Side-chain substitutions in a minibinder against an ABC transporter substrate-binding protein

The surface covered by the binder spanned helices, strands and neighboring loops of an ABC transporter substrate-binding protein from a Gammaproteobacteria bacterium. All structures and outcomes here were predictions, and none was checked by experiment.

Target sequence: MATALESKALFLNDRESYFTAIEADLESFVDFTAVANVVMARYAADATPAQTQRFATILKTTLTRFYGASLVSYNGEELVFLPNPNPSDDPRADTVVSMELRGDINLQLRYQMFITDEDTWKLKNLSLAGINLGRQYYSQFSALMTEHDNDIDAVLDNWR

Starting binder sequence: SIFAILADIILEVFAGLLEQIKNPKYRRRPKNFIKNVFEKYKDKFSEKTVKRYEEALKKLDERE

Computed backbone of the complex, before any changes:
């Protein structure tokens, strides 16, 4: 009884520290403003810079929780790089890095990387097992835009 | 450690990125990022993993 309660308390405290550390690492690797623009797609032109930054902050939290939770259930599966057969000759072009997560089943991961104005490479989209996450979140954004009469602030207020 | 797993994922993605950059002039910044992430998490990796990344970074330096 007492040991189980102590483990639960440590797990909860460790989870807060865990998500804080995950968020910091993701921010060094992910450009959440670029992610926000990918997710908003055609609606990005309708957003003010402040609305885009607010959405980027919301997506940072969303993705930190999703990715951090996924890592907790991870059993040490191997990531294997899958070479691109047709790489671009432009060294600054957007680049997809393909990987395979090898475990009980094999899952393909596709990281959409781009170079920022600061000449650093960052992630702006991810596909998991053929599912484009940016497109999935666009579907959610678009549905909320329809529901809230294209009021971006209302969409952001109701993002889950 | 879970943090070592995240660092390993980041390092593998950037290693894959380096494999796809044809022009060595543009490899410097991704390589420096890999070195910085590796040093940040070195104490959390197993000795086997540390040796694997040290060998990989050494080979990257020799290619330049």
């Amino acid at each position: 009884m007492a040991t189980a309660l102590e483990s639960k308390a440590l797990f909860l405290n460790d989870r807060e520290s865990y998500f804080t550390a995950i968020e910091a690492d993701l921010e060094s690797f992910v450009d959440f403003t670029a992610v926000a623009n990918v997710v908003m797609a055609r609606y990005a032109a309708d957003a003010t810079p402040a609305q885009t930054q607010r959405f980027a902050t919301i997506l940072k939290t969303t993705l930190t929780r999703f990715y951090g939770a996924s890592l907790v259930s991870y059993n040490g599966e191997e990531l294997v790089f899958l070479p691109n057969p047709n790489p671009s000759d432009d060294p600054r072009a957007d680049t997809v890095v393909s990987m395979e997560l090898r475990g009980d089943i094999n899952l393909q991961l596709r990281y959409q990387m781009f170079i920022t104005d600061e000449d650093t490479w960052k992630l702006k989209n991810l596909s998991l097992a053929g599912i484009n996450l940016g497109r999935q979140y666009y579907s959610q954004f678009s549905a909320l835009m329809t529901e809230h009469d294209n009021d971006i602030d209302a969409v952001l207020d109701n993002w889950r | 450690s879970i943090f070592a797993i995240l660092a390993d994922i980041i390092l593998e993605v950037f290693a894959g990125l380096l494999e796809q950059i044809k022009n060595p002039k543009y490899r410097r910044r991704p390589k420096n990022f890999i070195k910085n992430v590796f040093e940040k998490y070195k104490d959390k990796f197993s000795e086997k993993t540390v040796k694997r990344y040290e060998e990989a970074l050494k080979k990257l330096d020799e290619r330049e």

The 64-residue starting binder had no reliable placement on the target. It served as the initial working design, the best so far, on which each candidate was built and against which it was compared.

Candidate 1 changed glutamate 12 to aspartate in the first helix and lysine 22 to glutamate in the following loop, and ranked worse. Neither version docked convincingly, so contacts offered no explanation.

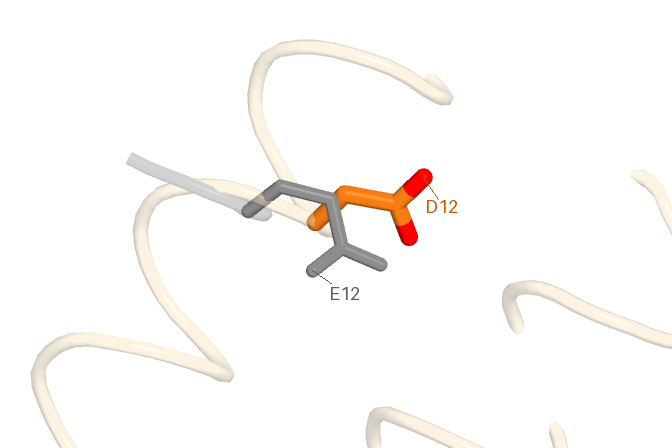
Glutamate 12 to aspartate, old binder overlaid on the new pose, with the old side chain gray, the new orange, and target residues (blue elsewhere) too distant to draw. The close-ups each come from a single predicted structure, whose polar contacts are dashed; the text counts only contacts that most of the models share.

Candidate 2, phenylalanine 3 to methionine and glutamate 19 to lysine in the first helix, ranked better. A credible pose appeared, with flexible Met3 against the target's Tyr18, Ala21 and Ile22, and Lys19 against its Phe81. Lysine's long aliphatic stem can lie along an aromatic ring, though either substitution could have been responsible. Both were kept.

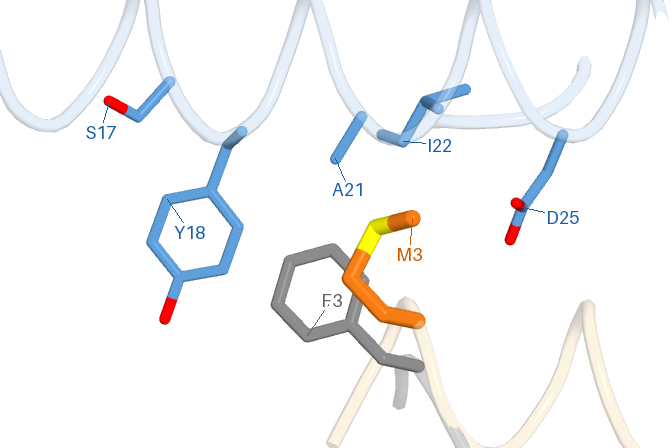
Phenylalanine 3 to methionine near target Tyr18, Ala21 and Ile22.

Candidate 3 paired methionine 3 to tyrosine with arginine 29 to tyrosine in the second helix, and the predicted effect was negative. Met3 had occupied its hydrophobic patch and Arg29 had rested on the target's Asp119. With two rigid rings replacing flexible chains, the pose became uncertain.

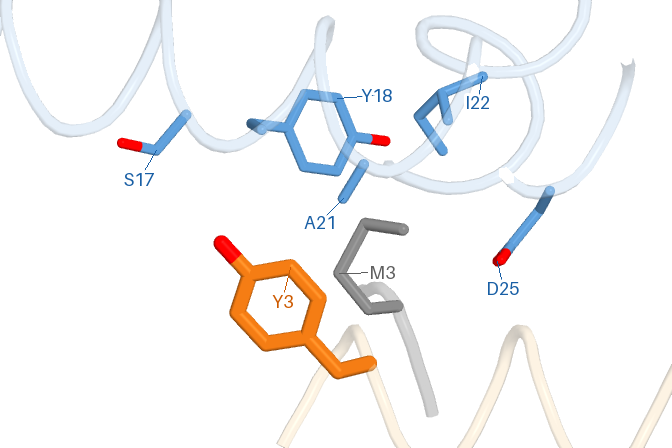
Methionine 3 to tyrosine near target Tyr18, Ala21 and Ile22.

Candidate 4, glutamine 20 to methionine in the first helix with arginine 29 to tyrosine, ranked far worse. Gln20 had touched the target's Phe81 and hydrogen-bonded to its Val96 backbone, a bond methionine cannot reproduce. No dependable pose remained, and blame could not be divided.

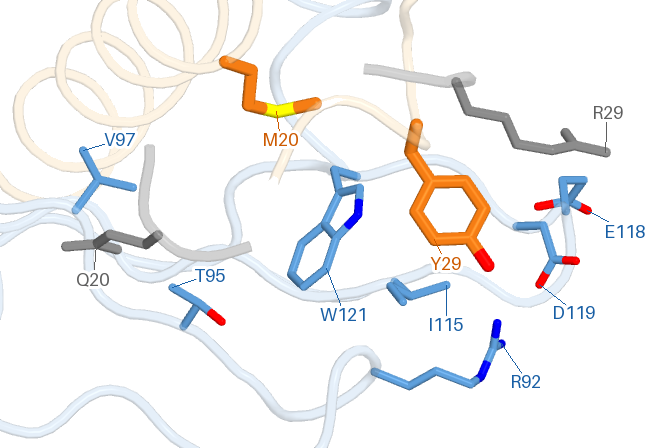
Arginine 29 to tyrosine and glutamine 20 to methionine, overlaid on the earlier pose near target Val97 and Asp119.

Candidate 5 combined isoleucine 2 to tryptophan, glutamine 20 to tyrosine, asparagine 23 to methionine and tyrosine 41 to arginine, and was computed to be strongly unfavorable. Ile2, in the first helix, had met the target's Leu71 and Val72, while Tyr41, in the second, had hydrogen-bonded to its Asp25. Loop residue Asn23 had no lasting contact. Docking became unreliable, perhaps through crowding by the new rings.

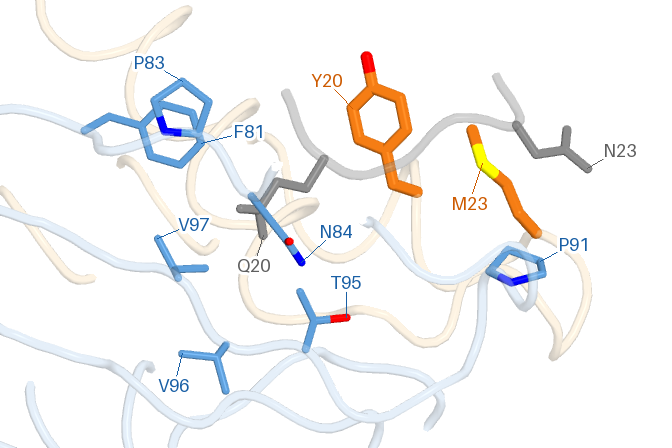
Glutamine 20 to tyrosine and asparagine 23 to methionine, overlaid on the earlier pose near target Phe81 and Val96.

Candidate 6, arginine 29 to tyrosine with neighboring proline 30 to alanine, was expected to help. Tyr29 kept the contact with the target's Asp119 and added Ile115, while Ala30 only grazed Trp121, where proline had rested. The binder's Tyr26 gained a backbone hydrogen bond to that tryptophan, and Leu17 reached the target's Met113, although a few contacts elsewhere disappeared. Removing proline may have let the helix accommodate a tyrosine that had fared poorly in other combinations. Both substitutions entered the working design.

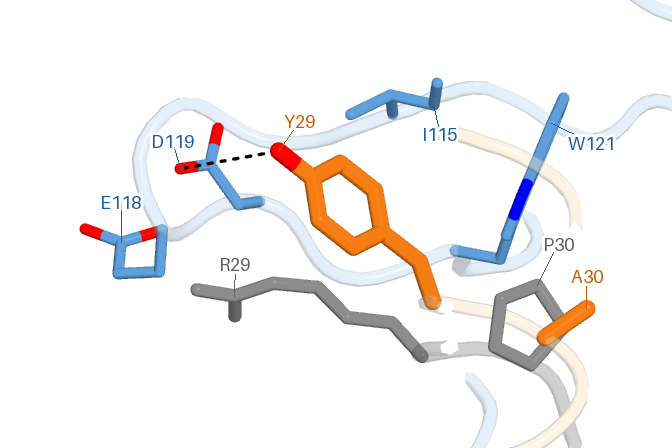
Arginine 29 to tyrosine and proline 30 to alanine beside target Ile115, Asp119 and Trp121.

Candidate 7 changed methionine 3 to tyrosine, alanine 15 to lysine, glutamine 20 to methionine and lysine 44 to arginine, and the predicted effect was positive. Met20 gave up glutamine's hydrogen bond but spread across the target's Phe81, Asn84, Val96 and Val97, a largely nonpolar patch suited to methionine. Tyr3 only brushed the target's Ala24 and Asp25, less contact than Met3 had made, and positions 15 and 44 stayed off the interface. All four were carried forward. Tyr3 and Met20 had each appeared in losing candidates, so context apparently mattered.

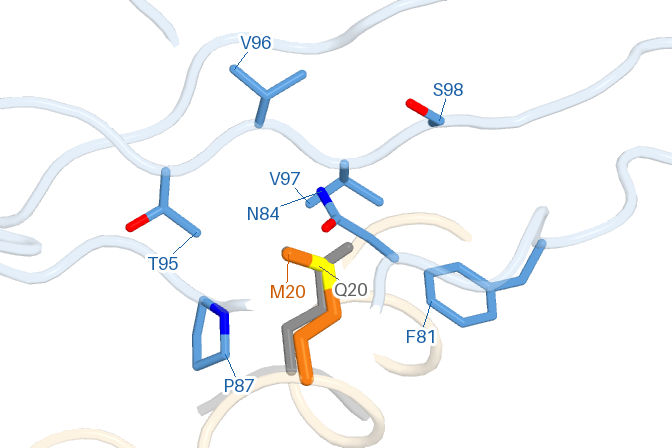
Glutamine 20 to methionine among target Phe81, Asn84, Val96 and Val97.

Candidate 8 altered the first helix with isoleucine 2 to valine, tyrosine 3 to histidine, alanine 4 to lysine and leucine 6 to asparagine, and ranked much worse. Ile2 had contacted the target's Leu10 and Ala21, Ala4 its Thr3, and Leu6 its Asp25, Tyr67 and Leu71. Smaller or more polar side chains plausibly suited this mostly hydrophobic area poorly, and the placement became doubtful.

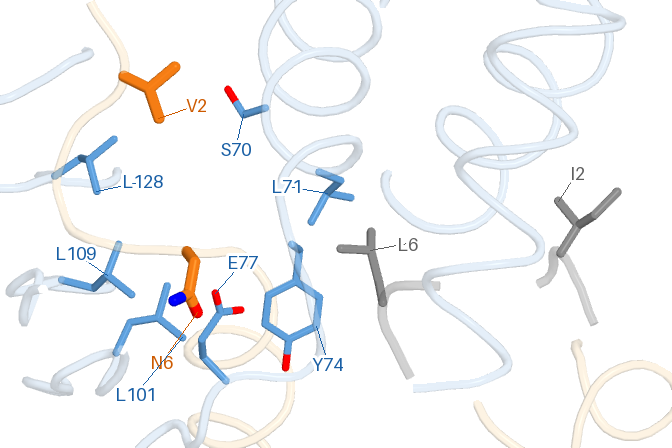
Isoleucine 2 to valine and leucine 6 to asparagine, overlaid on the earlier pose near target Leu71 and Tyr74.

Candidate 9, phenylalanine 45 to leucine in a loop and alanine 56 to valine in the third helix, was computed to be favorable. Neither position consistently touched the target before or after, and the binder's Leu6 even lost contact with target Tyr67 and Leu71. The contacts did not explain the gain, though altered packing within the binder was possible. Both were kept.

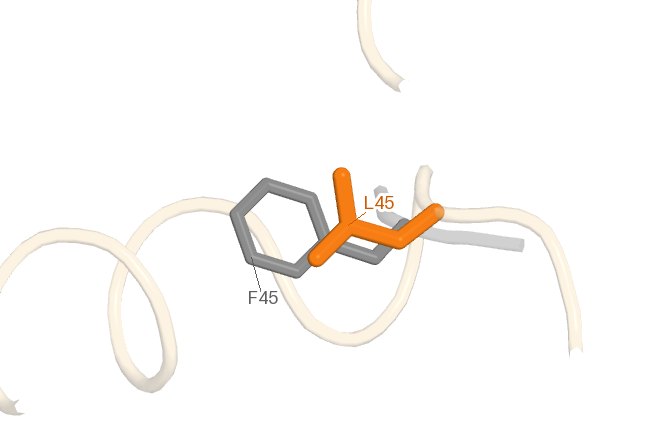
Phenylalanine 45 to leucine, with no target residue close enough to draw.

Candidate 10, isoleucine 34 to leucine and valine 37 to threonine, ranked about the same. These second-helix positions stayed clear of the target in both versions, and the working design was left unchanged.

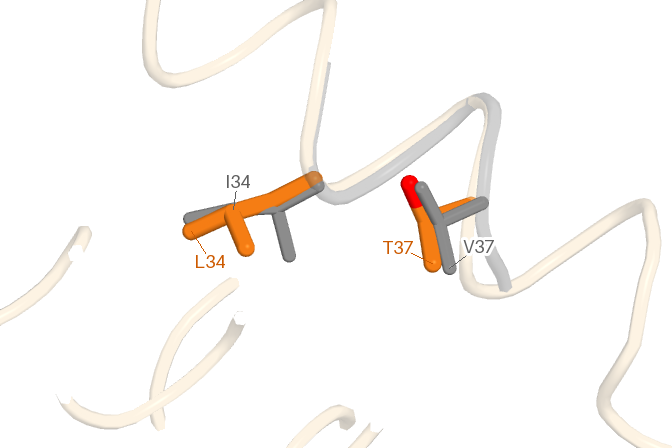
Isoleucine 34 to leucine and valine 37 to threonine, with no target residue nearby.

Candidate 11, isoleucine 2 to serine and phenylalanine 33 to valine, was expected to hurt badly. Ile2 had by then settled against the target's Tyr18, Ile22 and Leu71, and Phe33, in the second helix, against its Ser28 and Phe29. Both replacements removed hydrophobic bulk, which probably explained why no trustworthy pose was found.

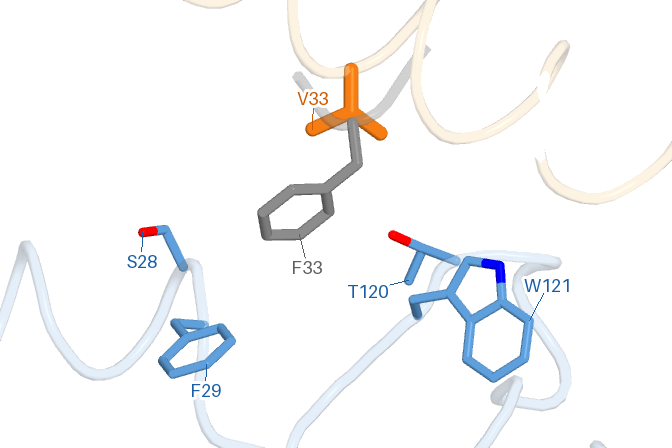
Phenylalanine 33 to valine, overlaid on the earlier pose near target Ser28 and Phe29.

Candidate 12 brought together glutamate 12 to serine, glycine 16 to tyrosine, tyrosine 29 to glutamate and phenylalanine 33 to leucine, with a strongly negative predicted effect. In the first helix, Glu12 had leaned on the target's Leu79, and Gly16 had skimmed its Phe81 and Val97, perhaps leaving no room for a ring. Glu29 would also have put negative charge where Tyr29 hydrogen-bonded to the target's Asp119. The complex became uncertain, with no single cause identifiable.

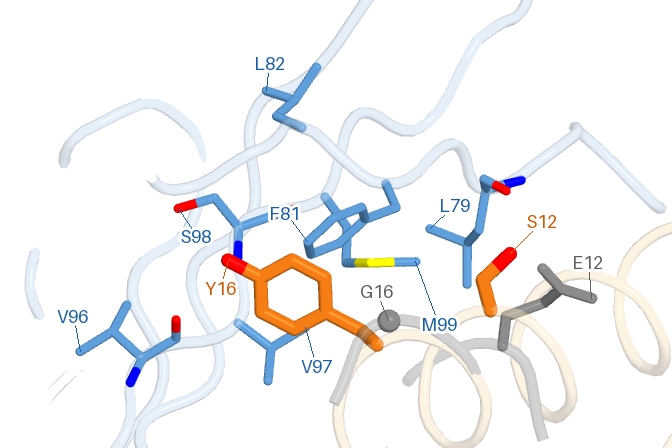
Glycine 16 to tyrosine and glutamate 12 to serine, overlaid on the earlier pose near target Leu79, Phe81 and Val97.

Candidate 13, valine 13 to isoleucine, leucine 17 to valine, methionine 20 to glutamine and tyrosine 26 to lysine, ranked worse. Ile13 touched more of the target, and Lys26 preserved the second helix's backbone bond to target Trp121. However, Val17 lost the target's Thr95 and Val97, and Gln20 regained its hydrogen bond while giving up Asn84, Pro87 and Val97. Thinner coverage of the strands may have outweighed the gains.

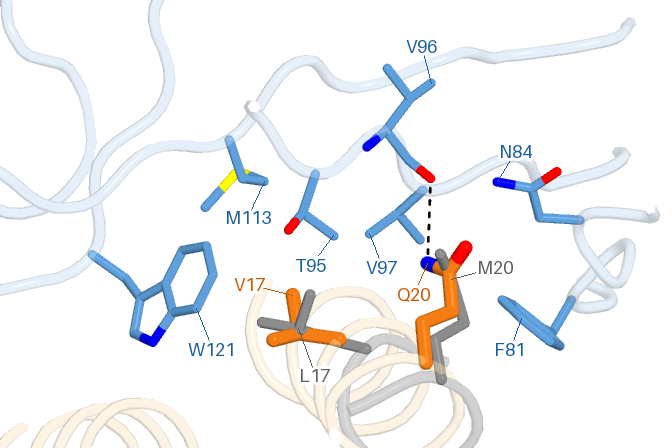
Methionine 20 to glutamine and leucine 17 to valine near target Phe81, Val97 and Trp121.

Candidate 14, tyrosine 29 to arginine and alanine 30 to methionine, was computed to be very unfavorable. Although arginine could in principle pair with the target's Asp119, the pose became unreliable. Losing the ring against target Ile115, or crowding its Trp121 with methionine, could have been responsible.

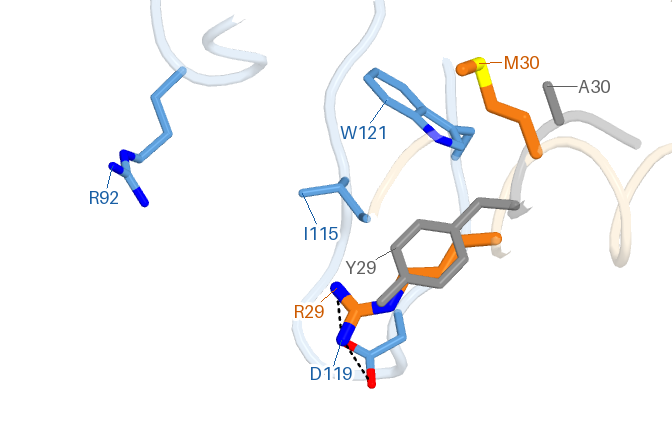
Tyrosine 29 to arginine and alanine 30 to methionine near target Ile115, Asp119 and Trp121.

Candidate 15, isoleucine 9 to proline and isoleucine 21 to leucine, ranked far worse. Ile9 had only light contact with the target's Leu71, Leu79 and Tyr111, while loop residue Ile21 rested on its Trp121. No convincing placement survived, possibly because proline disrupted the middle of the first helix.

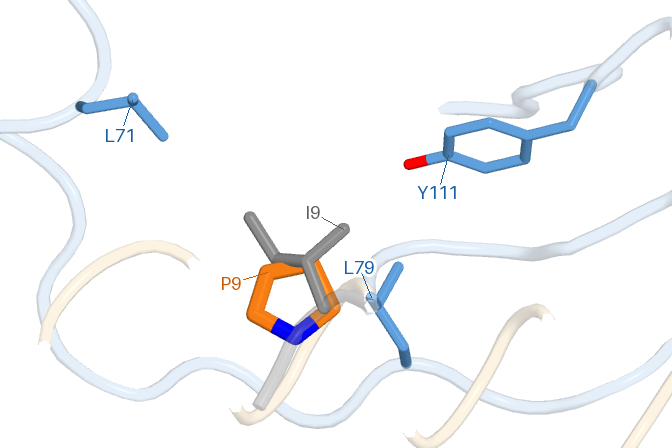
Isoleucine 9 to proline, overlaid on the earlier pose near target Leu71, Leu79 and Tyr111.

Candidate 16, leucine 17 to alanine and tyrosine 26 to phenylalanine, was expected to hurt considerably. Leu17 had bridged the target's Thr95, Val97 and Trp121, and Tyr26 had lain against its Pro91 and Ile115. The docking became doubtful. Since phenylalanine retains the ring and backbone, shortening Leu17 seemed the likelier cause.

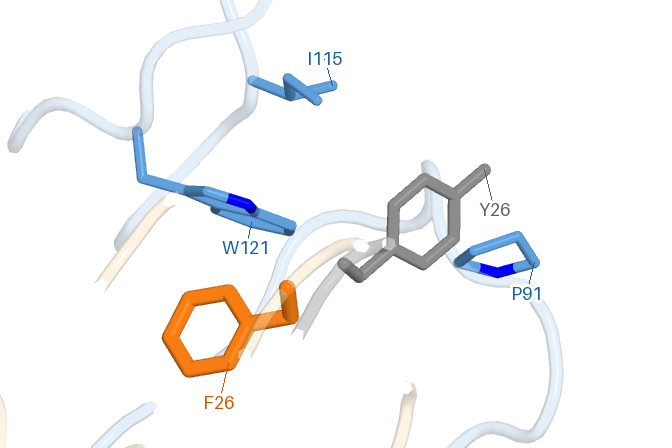
Tyrosine 26 to phenylalanine near target Pro91, Ile115 and Trp121.

Candidate 17, methionine 20 to glutamate and tyrosine 29 to histidine, ranked much worse. Glu20 kept the target's Phe81 and hydrogen-bonded to its Asn84 backbone, but lost Pro87, Val96 and Val97. His29 bonded to the target's Asp119 backbone but no longer reached Ile115. The hydrogen bonds apparently could not make up for the lost nonpolar contact.

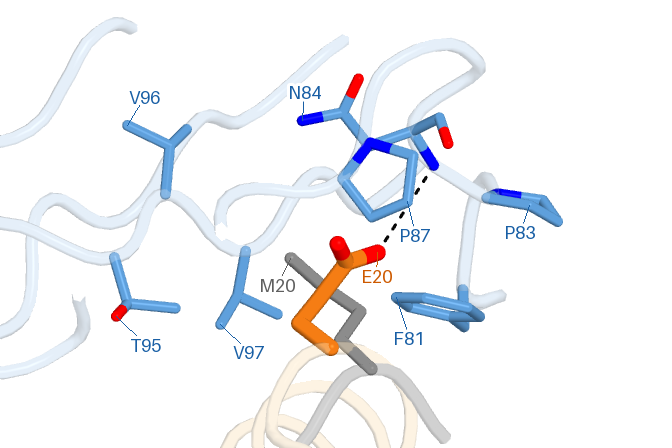
Methionine 20 to glutamate near target Phe81, Asn84 and Val97.

The best design overall was candidate 9, which ranked far better than the start and had a confidently predicted interface. It carried Tyr3, Lys15, Lys19, Met20, Tyr29, Ala30, Arg44, Leu45 and Val56.

Final binder sequence: SIYAILADIILEVFKGLLKMIKNPKYRRYAKNFIKNVFEKYKDRLSEKTVKRYEEVLKKLDERE

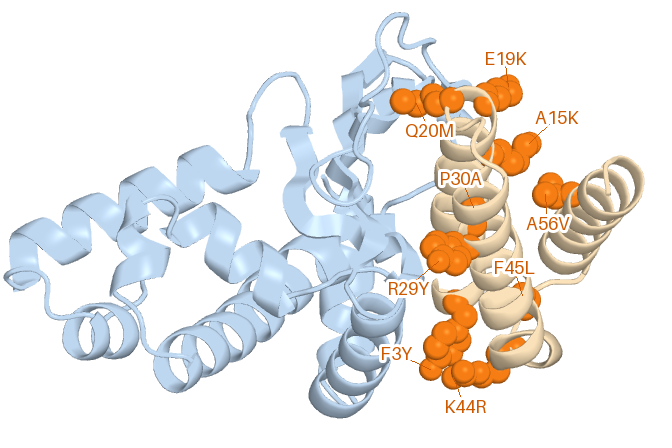
The final complex, with the target pale blue, the binder pale orange and side chains differing from the start as orange spheres.

The predictions favored an intact first helix with a continuous hydrophobic face. Binder Ile2, Ile5 and Leu6 covered the target's helices around Ile22, Leu26 and Leu71, while Ile10, Phe14 and Phe33 gathered around its Phe29. Val13, Leu17 and flexible Met20 covered the strands around target Val97, with Lys19 on Phe81 and Ile21 on Trp121. In the second helix, the favored arrangement had Tyr26 bonding through its backbone to target Trp121, Tyr29 spanning Ile115 and Asp119 with a small residue at position 30, and Tyr41 hydrogen-bonding to Asp25.

The predictions disfavored candidates that shrank binder positions 2, 6, 17 or 33, put a ring at 16 or proline at 9, or replaced the established Met20 and Tyr29 with more polar residues. Because substitutions always came in groups, these preferences were inferences, and their value depended on the surrounding sequence.